The target is a T6SS immunity protein Tdi1 C-terminal domain-containing protein from the PVC group.

Target sequence: MKITWKELTLNPDDMDFDELLSDWRWLVPESMVPIVVTALGDLFLQDDDNRVHWLDTGAGTLEQVASSLPEFEQKIVQPENADRWFLPQLIGDLIDDEKRLGPGQCYSWDVPPGLSGEVCVDNVEPKDIRVHFSLFGQIFQQTKDLPEGTPITEIVIEDDEPSE

Starting nanobody, numbered sequentially: QVQLVESGGGLVQAGGSLRLSCAASGSYTIKGYSGWYRQAPGKQREVVATSKSSGTLNYADSVKGRFTISRDNDKNTVDLQMNNLKPEDTADYYCRALLRSEDRPGGLYWGQGTQVTVSS

Backbone model:
């Protein structure tokens, strides 16, 4: 199956990013505005200086990837960047395995790669995007300062059910 | 080229009103986020008002009750109604909006700015 930008991204028009990012403010300043949502529930954001940042929700990291929107547009079409940020092979494999997104869903890790989860179809399921953001925001907030090898059994997740 | 164009700035007496308008050009459509910012000489750019895709509006404390941000989807504009203007509102005013089109990735763009001067 040929994968296009339609399969690699989600429509952001009706998303409530204040809600989605409420458990990420320890990493993502409120001044940054989401401009792209990937099918994996990651974000690209712009700051007040037009720099573009990548929120990797599977790793719990925020990385500047471009100094301007034109630079970002040039980088996004380079194969090495597209492969790194959008994982088009994985998305194609998920679709081929009949794992399709419904409304309000993104592909979400069972074990995130930032906690040594494998990048493979068996470790990814469609999930409500609000649950995806809240879960990994809380996980990575609690693990950011822990020594390598610390057991994750003591991570506490607060269940904020999505409001209608 | 220029994707956002502001208009409506100028000189006004204290207590007066101005309406700023920001229009997307070409095939771009304003989607989700839009806002107005200002920068007075020698100061940092500050947010004045924002409109988010959720419908949430935010205003700087200094303009609450006097300024109103609104969006006109038919005209593809975001506007700032400024009432009861004060000399401290003097600044360059900049529109910022999330633009999308069929032909290009979406992104946030700044307008070139429009000068507002409030005389005492």
């Amino acid at each position: 199956m040929k994968i296009t930008w339609k399969e690699l991204t989600l429509n952001p028009d009706d998303m409530d990013f204040d809600e989605l990012l409420s458990d990420w403010r320890w990493l993502v300043p409120e001044s940054m505005v989401p401009i792209v949502v990937t099918a994996l529930g990651d974000l690209f954001l712009q700051d007040d200086d037009n720099r573009v940042h990548w929120l990797d929700t599977g790793a719990g990291t925020l990385e500047q990837v471009a100094s301007s929107l034109p630079e970002f547009e040039q980088k996004i079409v380079q194969p090495e960047n597209a492969d790194r940020w959008f994982l088009p092979q994985l998305i194609g494999d998920l679709i081929d395995d009949e794992k399709r997104l419904g409304p309000g869903q993104c592909y979400s890790w069972d074990v995130p790669p930032g906690l040594s989860g494998e990048v493979c179809v068996d470790n990814v399921e469609p999930k409500d995007i609000r649950v995806h953001f809240s879960l990994f925001g809380q996980i990575f907030q609690q693990t950011k300062d822990l020594p390598e090898g610390t057991p994750i059994t003591e991570i506490v997740i607060e269940d904020d059910e999505p409001s209608e | 080229q220029v994707q956002l164009v502001e208009s409506g700035g100028g000189l006004v007496q204290a207590g007066g009103s101005l309406r700023l308008s920001c229009a997307a050009s070409g095939s771009y459509t304003i989607k989700g986020y839009s806002g107005w910012y200002r920068q007075a000489p020698g100061k940092q750019r500050e947010v004045v008002a924002t409109s988010k895709s959720s419908g949430t509006l935010n205003y700087a404390d200094s303009v609450k009750g006097r300024f109103t941000i609104s969006r006109d989807n038919d005209k593809n504009t975001v506007d700032l109604q400024m009432n009861n203007l004060k000399p401290e509102d003097t600044a360059d005013y900049y529109c910022r909006a999330l633009l999308r089109s069929e032909d290009r990735p979406g992104g946030l763009y700044w307008g070139q700015g429009t000068q507002v001067t409030v005389s005492s």

All structures and binding outcomes here are computed predictions, and none has been measured in an assay.

## Candidate 1

Problem: Are the binder mutations Ser54Gly and Leu108Phe together predicted to hurt binding?

Solution: Yes, binding suffers badly. In the starting design, CDR2's Ser54 grazes target Asp16, while CDR3's Leu108 packs against target Val33, Ile35 and Gln46 and hydrogen-bonds to Gln46 through its backbone. The candidate has no reliable pose, and neither mutation can be blamed alone. The starting design remains the incumbent, the best so far.

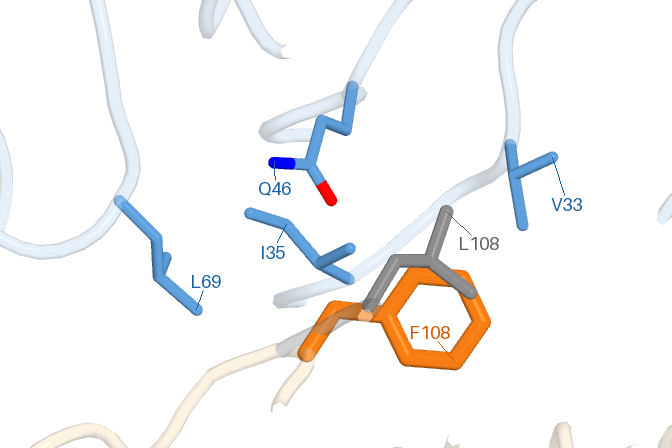
Leu108Phe near target Val33, Ile35, Gln46 and Leu69, with the old side chain gray, the new one orange and target residues blue. These views use one predicted model apiece and draw its polar contacts as dashes; a bond that most other predictions lack is treated as absent in the text.

## Candidate 2

Problem: Should Leu98Met with Leu108Phe be considered a predicted downgrade from the incumbent?

Solution: Yes, a steep one. Both CDR3 leucines pack against Ile35 on a target strand, and replacing them leaves no dependable pose. Suspicion falls on Phe108, shared with candidate 1, but it is not isolated here.

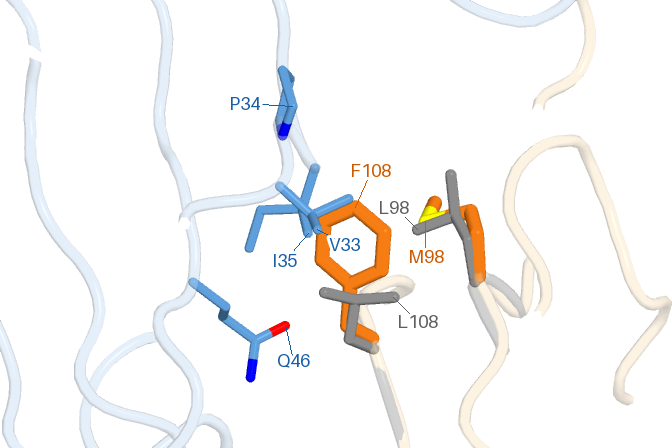
Leu98Met and Leu108Phe, overlaid on the earlier pose, near target Val33, Pro34, Ile35 and Gln46.

## Candidate 3

Problem: Does Pro105Leu improve predicted recognition of the target?

Solution: Yes, greatly. CDR3's proline only brushes target Glu73, whereas leucine packs against target Trp5, Val36 and Ile76. Its longer, branched side chain probably buries a hydrophobic patch that proline cannot reach. This candidate becomes the incumbent.

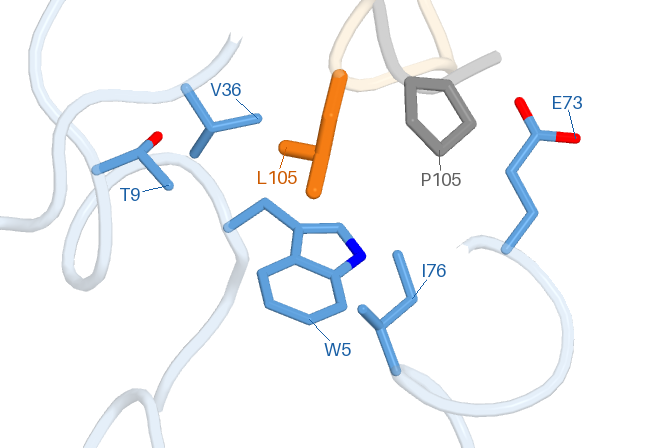
Pro105Leu near target Trp5, Thr9, Val36, Glu73 and Ile76.

## Candidate 4

Problem: Claim: Leu108Gln is predicted to bind better than the incumbent. Agree or disagree?

Solution: Disagree; it is predicted to bind far worse. Glutamine keeps the contacts with target Val33 and Gln46, including the backbone hydrogen bond, but loses Ile35. A polar amide is probably a poor substitute for leucine on this largely nonpolar surface.

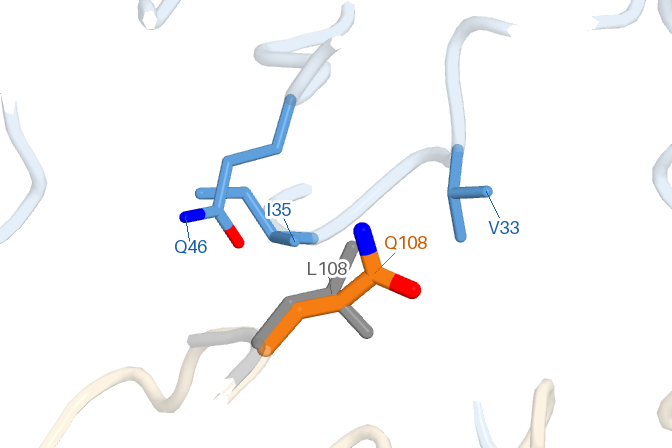
Leu108Gln near target Val33, Ile35 and Gln46.

## Candidate 5

Problem: In which direction does Arg96Phe move predicted binding?

Solution: Sharply downward. CDR3's Arg96 forms a salt bridge with target Asp48 and hydrogen-bonds to Asn50 and the Asp47 backbone. Phenylalanine offers neither charge nor side-chain hydrogen-bond donors, which may explain why no credible pose emerges.

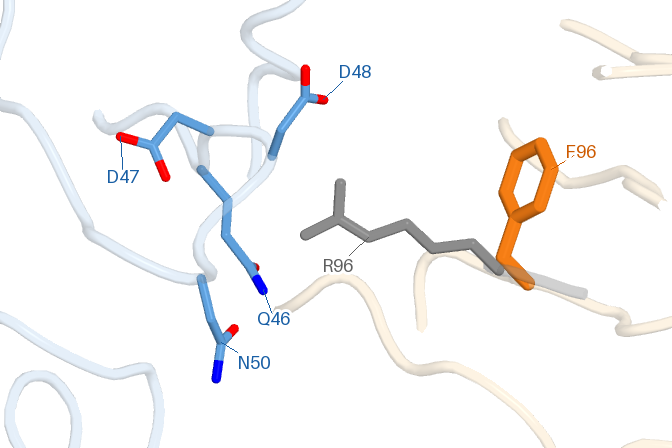
Arg96Phe near target Gln46, Asp47, Asp48 and Asn50.

## Candidate 6

Problem: Does Ser53Ile compromise predicted binding relative to the incumbent?

Solution: Yes, it does. CDR2's serine hydrogen-bonds to the backbone of target Met15, while isoleucine packs against target Asp13 instead. The missing hydroxyl is a likely cause, though CDR3 contacts shift too: binder Arg104 trades its salt bridge with target Glu73 for contacts with Thr9, and binder Leu108 leaves target Ile35.

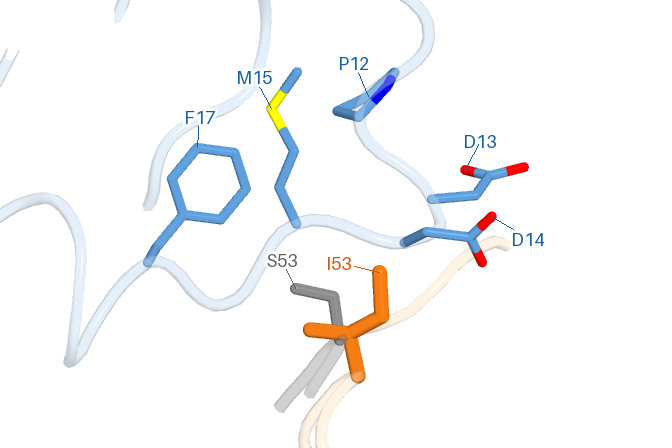
Ser53Ile near target Pro12, Asp13, Asp14, Met15 and Phe17.

## Candidate 7

Problem: Is Gly107Pro expected to hurt binding?

Solution: Yes, severely. CDR3's glycine skims target Ile35, Gln46 and Leu69. Proline packs against Leu69, but binder Leu105 shifts from target Trp5 and Ile76 toward Pro12, Phe17 and Pro34, and binder Arg104 loses its salt bridge. The loop may need glycine's small size or flexibility to seat its neighbors.

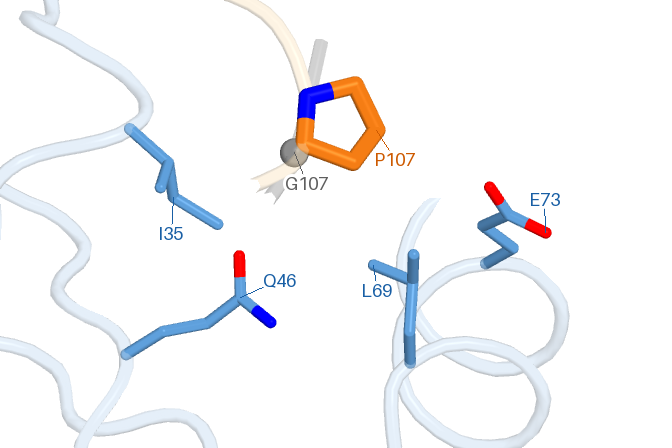
Gly107Pro near target Ile35, Gln46, Leu69 and Glu73.

## Candidate 8

Problem: Is Leu98Val with Gly106Asp a predicted downgrade?

Solution: No, an upgrade. Valine only grazes the target strand where leucine packed against Ile35. Aspartate, like the glycine before it, lightly touches target Ile35 and Leu69, and also brushes Pro12. Binder Arg100, Leu105 and Leu108 each lose some packing, so the contacts do not explain the gain, and neither mutation earns separate credit. Both join Leu105 in the new incumbent.

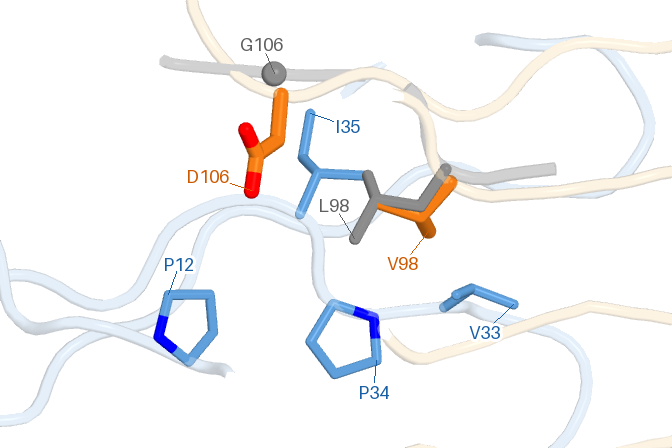
Leu98Val and Gly106Asp near target Pro12, Val33, Pro34 and Ile35.

## Candidate 9

Problem: Does Leu108Phe alone improve modelled recognition?

Solution: No, recognition worsens greatly. Phenylalanine keeps leucine's contacts with target Val33 and Gln46. Elsewhere, binder Asp106 gains packing against target Ile35 and binder Ser54 loses it against target Asp16. These small shifts hardly explain the drop, but together with the glutamine result it suggests that leucine's shape matters as well as its hydrophobicity.

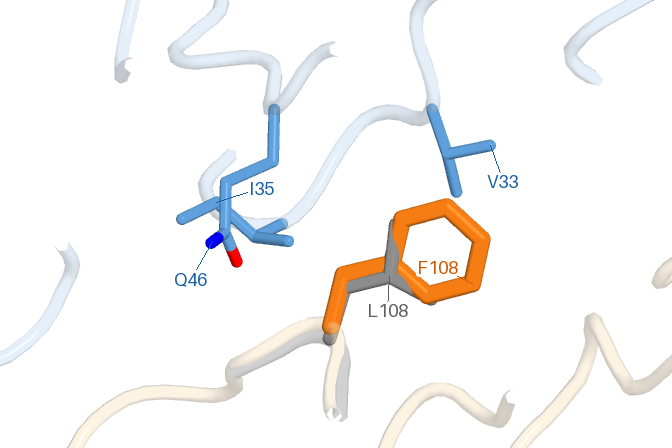
Leu108Phe near target Val33, Ile35 and Gln46.

## Candidate 10

Problem: Claim: Ser54Asp with Asp103Ser is predicted to beat the incumbent. Agree or disagree?

Solution: Disagree; predicted binding is worse, and the pose changes. Position 54 loses its packing against target Asp16, perhaps through charge repulsion. CDR3's position 103, previously without a stable partner, now hydrogen-bonds to target Glu73 and, through its backbone, to Trp5. The two effects cannot be separated.

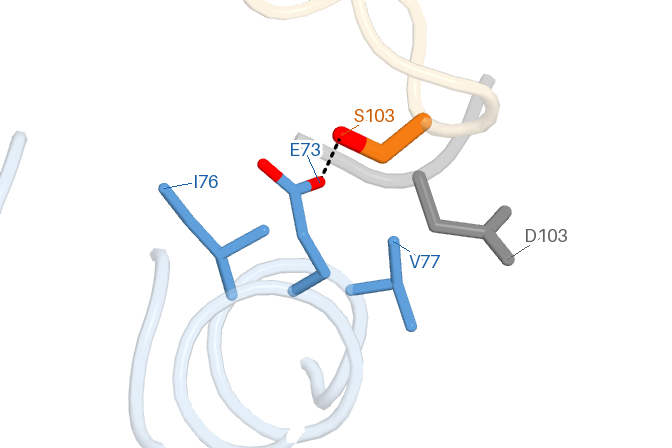
Asp103Ser near target Glu73, Ile76 and Val77, with the old binder overlaid on the new pose.

## Candidate 11

Problem: Which way does predicted binding move with Arg100Ala?

Solution: Steeply downward. CDR3's Arg100 forms a salt bridge with Asp13 in an acidic target loop, while alanine makes no lasting contact. Binder Lys31 gains packing against Asp13, apparently too little to replace the charge pair.

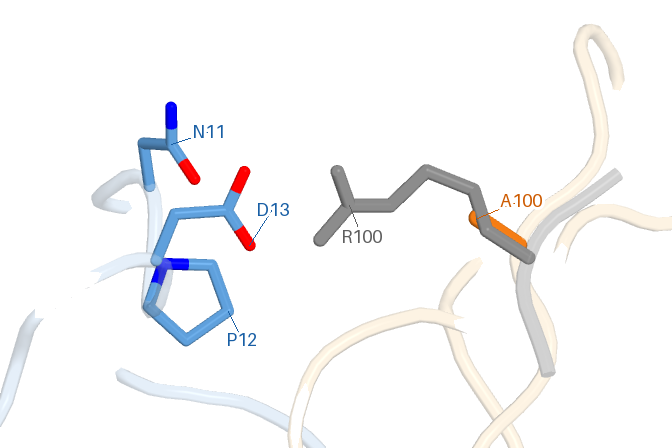
Arg100Ala near target Asn11, Pro12 and Asp13.

## Candidate 12

Problem: Does Arg100Gly compromise computed binding?

Solution: Yes, heavily. The salt bridge with target Asp13 disappears again, although binder Leu105 regains target Trp5. Alanine and glycine fare alike, which points to the loss of arginine's reach and charge as the cause.

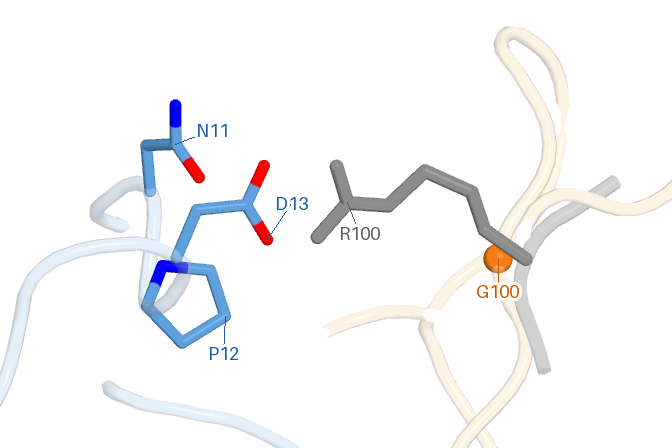
Arg100Gly near target Asn11, Pro12 and Asp13.

## Candidate 13

Problem: Is Ser54Thr predicted to hurt binding?

Solution: No, it is essentially neutral. Threonine keeps a hydroxyl and packs against target Asp16 as serine does. Binder Lys31, in CDR1, loses its salt bridge with target Asp13 at no evident net cost. The incumbent keeps Ser54.

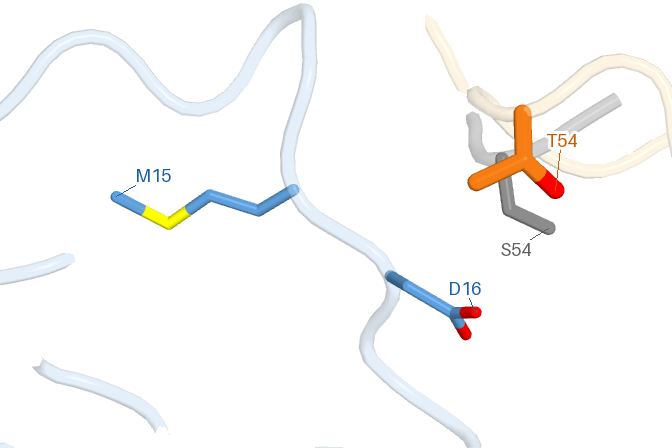
Ser54Thr near target Met15 and Asp16.

## Candidate 14

Problem: Should Arg104Tyr count as a predicted downgrade?

Solution: No, an upgrade. This CDR3 position gives up its salt bridge with target Glu73 to pack along target Leu10, Asn11 and Pro12 and hydrogen-bond to Asn11. A ring with a polar tip seems to suit this partly polar loop. Binder Arg100 also regains target Pro12, and binder Asp103 and Leu105 pack against target Trp5, though Leu105 leaves Ile76. Tyr104 joins the incumbent.

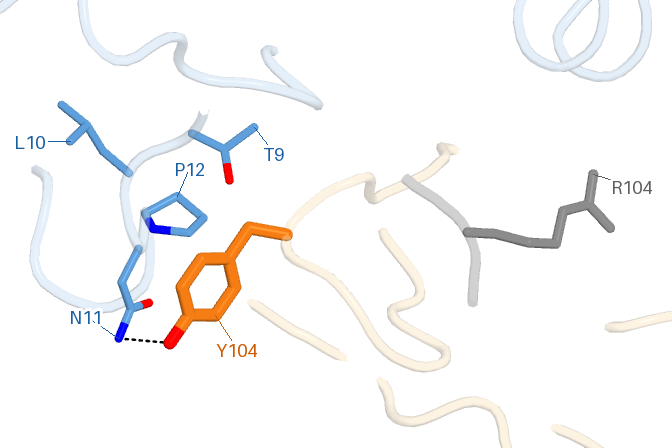
Arg104Tyr near target Thr9, Leu10, Asn11 and Pro12, with the old binder overlaid on the new pose.

## Candidate 15

Problem: Does Asp106Arg with Gly107Lys improve predicted recognition?

Solution: No, it becomes far worse. In the incumbent, Asp106 packs against target Ile35 and shares a backbone-to-backbone hydrogen bond with it. Arginine instead reaches target Asn11, Pro12 and Asp13, while Lys107 packs against target Leu69 and Glu73. Both form salt bridges, but binder Arg100 loses Pro12 and Asp13, and binder Asp103 loses Trp5. The new contacts seem to displace more valuable ones.

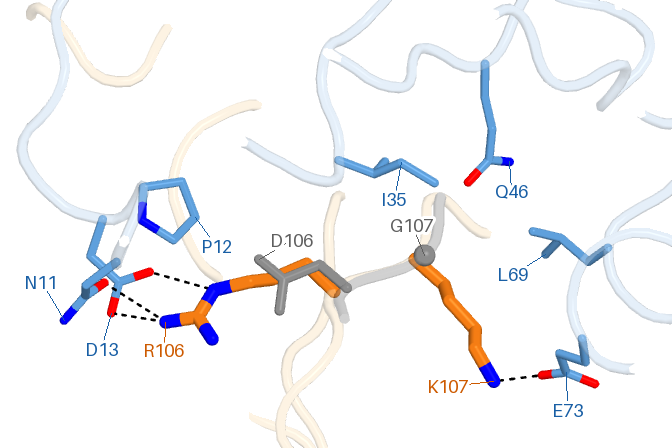
Asp106Arg and Gly107Lys near target Asn11, Pro12, Asp13, Ile35, Gln46, Leu69 and Glu73.

## Candidate 16

Problem: Claim: Arg100Ser with Asp103Ala is expected to bind better. Agree or disagree?

Solution: Disagree; it is expected to bind far worse, with no trustworthy pose. The mutations remove side chains that contact target Pro12, Asp13 and Trp5. Candidates 11 and 12 suggest that losing Arg100 could suffice, leaving the effect of Ala103 unknown.

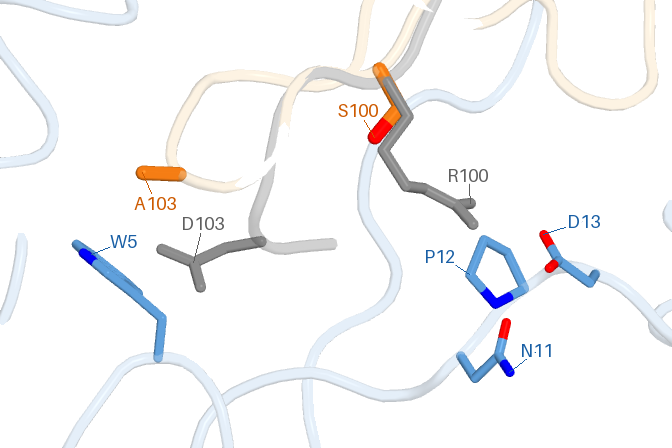
Arg100Ser and Asp103Ala, overlaid on the earlier pose, near target Trp5, Asn11, Pro12 and Asp13.

## Candidate 17

Problem: In which direction does Gly107Met shift predicted binding?

Solution: Far downward. Methionine replaces glycine's light touches with packing against target Val36, Leu69 and Phe72, but the binder adopts a different pose. As with proline, and possibly lysine, a side chain here seems to disrupt the surrounding fit.

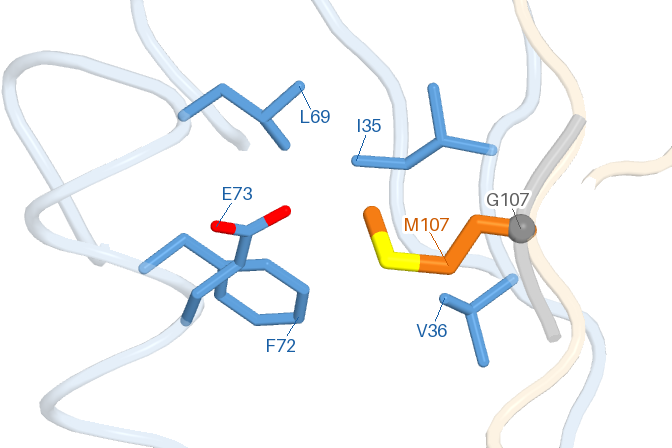
Gly107Met near target Ile35, Val36, Leu69, Phe72 and Glu73, with the old binder overlaid on the new pose.

## Candidate 18

Problem: Does Arg100Ile with Tyr104Arg compromise predicted binding?

Solution: Yes, drastically, and no convincing pose remains. The pair removes two side chains that hold the target loop from Leu10 to Asp13. Earlier single mutations favor both Arg100 and Tyr104, so both losses probably contribute.

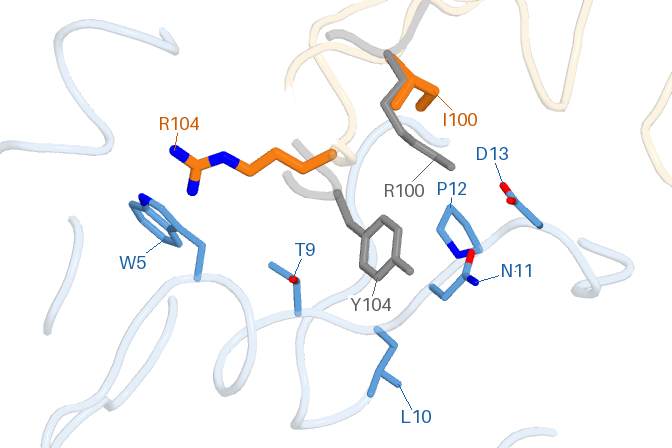
Arg100Ile and Tyr104Arg, overlaid on the earlier pose, near target Trp5, Thr9, Leu10, Asn11, Pro12 and Asp13.

## What the target wants

Candidate 14 is the best overall, carrying Leu98Val, Arg104Tyr, Pro105Leu and Gly106Asp. It is predicted to bind far better than the starting design, with a confidently modelled interface.

Final sequence: QVQLVESGGGLVQAGGSLRLSCAASGSYTIKGYSGWYRQAPGKQREVVATSKSSGTLNYADSVKGRFTISRDNDKNTVDLQMNNLKPEDTADYYCRAVLRSEDYLDGLYWGQGTQVTVSS

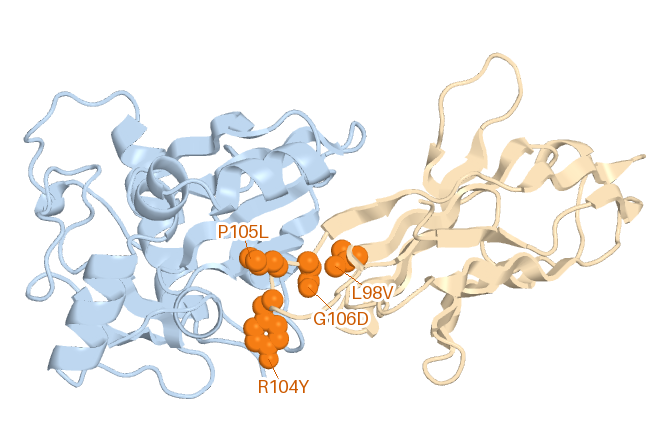
The final complex, with the target pale blue, the binder pale orange and side chains that differ from the start as orange spheres.

Along the target's acidic loop, the predictions favor binder Arg100 against Asp13, Tyr104 along Leu10 to Pro12, and small hydroxyl side chains in CDR2: serine at 53, and serine or threonine at 54. Binder Arg96 supplies hydrogen bonds to target Asp47 and Asn50.

On the nonpolar surface, they favor binder Leu105 against target Trp5 and Val36, and Leu108 against target Val33 and Gln46, with glycine kept at 107. Val98 and Asp106 are supported only as a pair. Binder Lys31, Tyr33, Lys52 and Tyr109 contact target Asp13, Val33, Asp18 and Leu69 respectively, but no substitution tests them.

The predictions argue against removing the arginines at 96 or 100, placing isoleucine at 53, using phenylalanine or glutamine at 108, or adding bulk at 107, even when the replacement makes new contacts.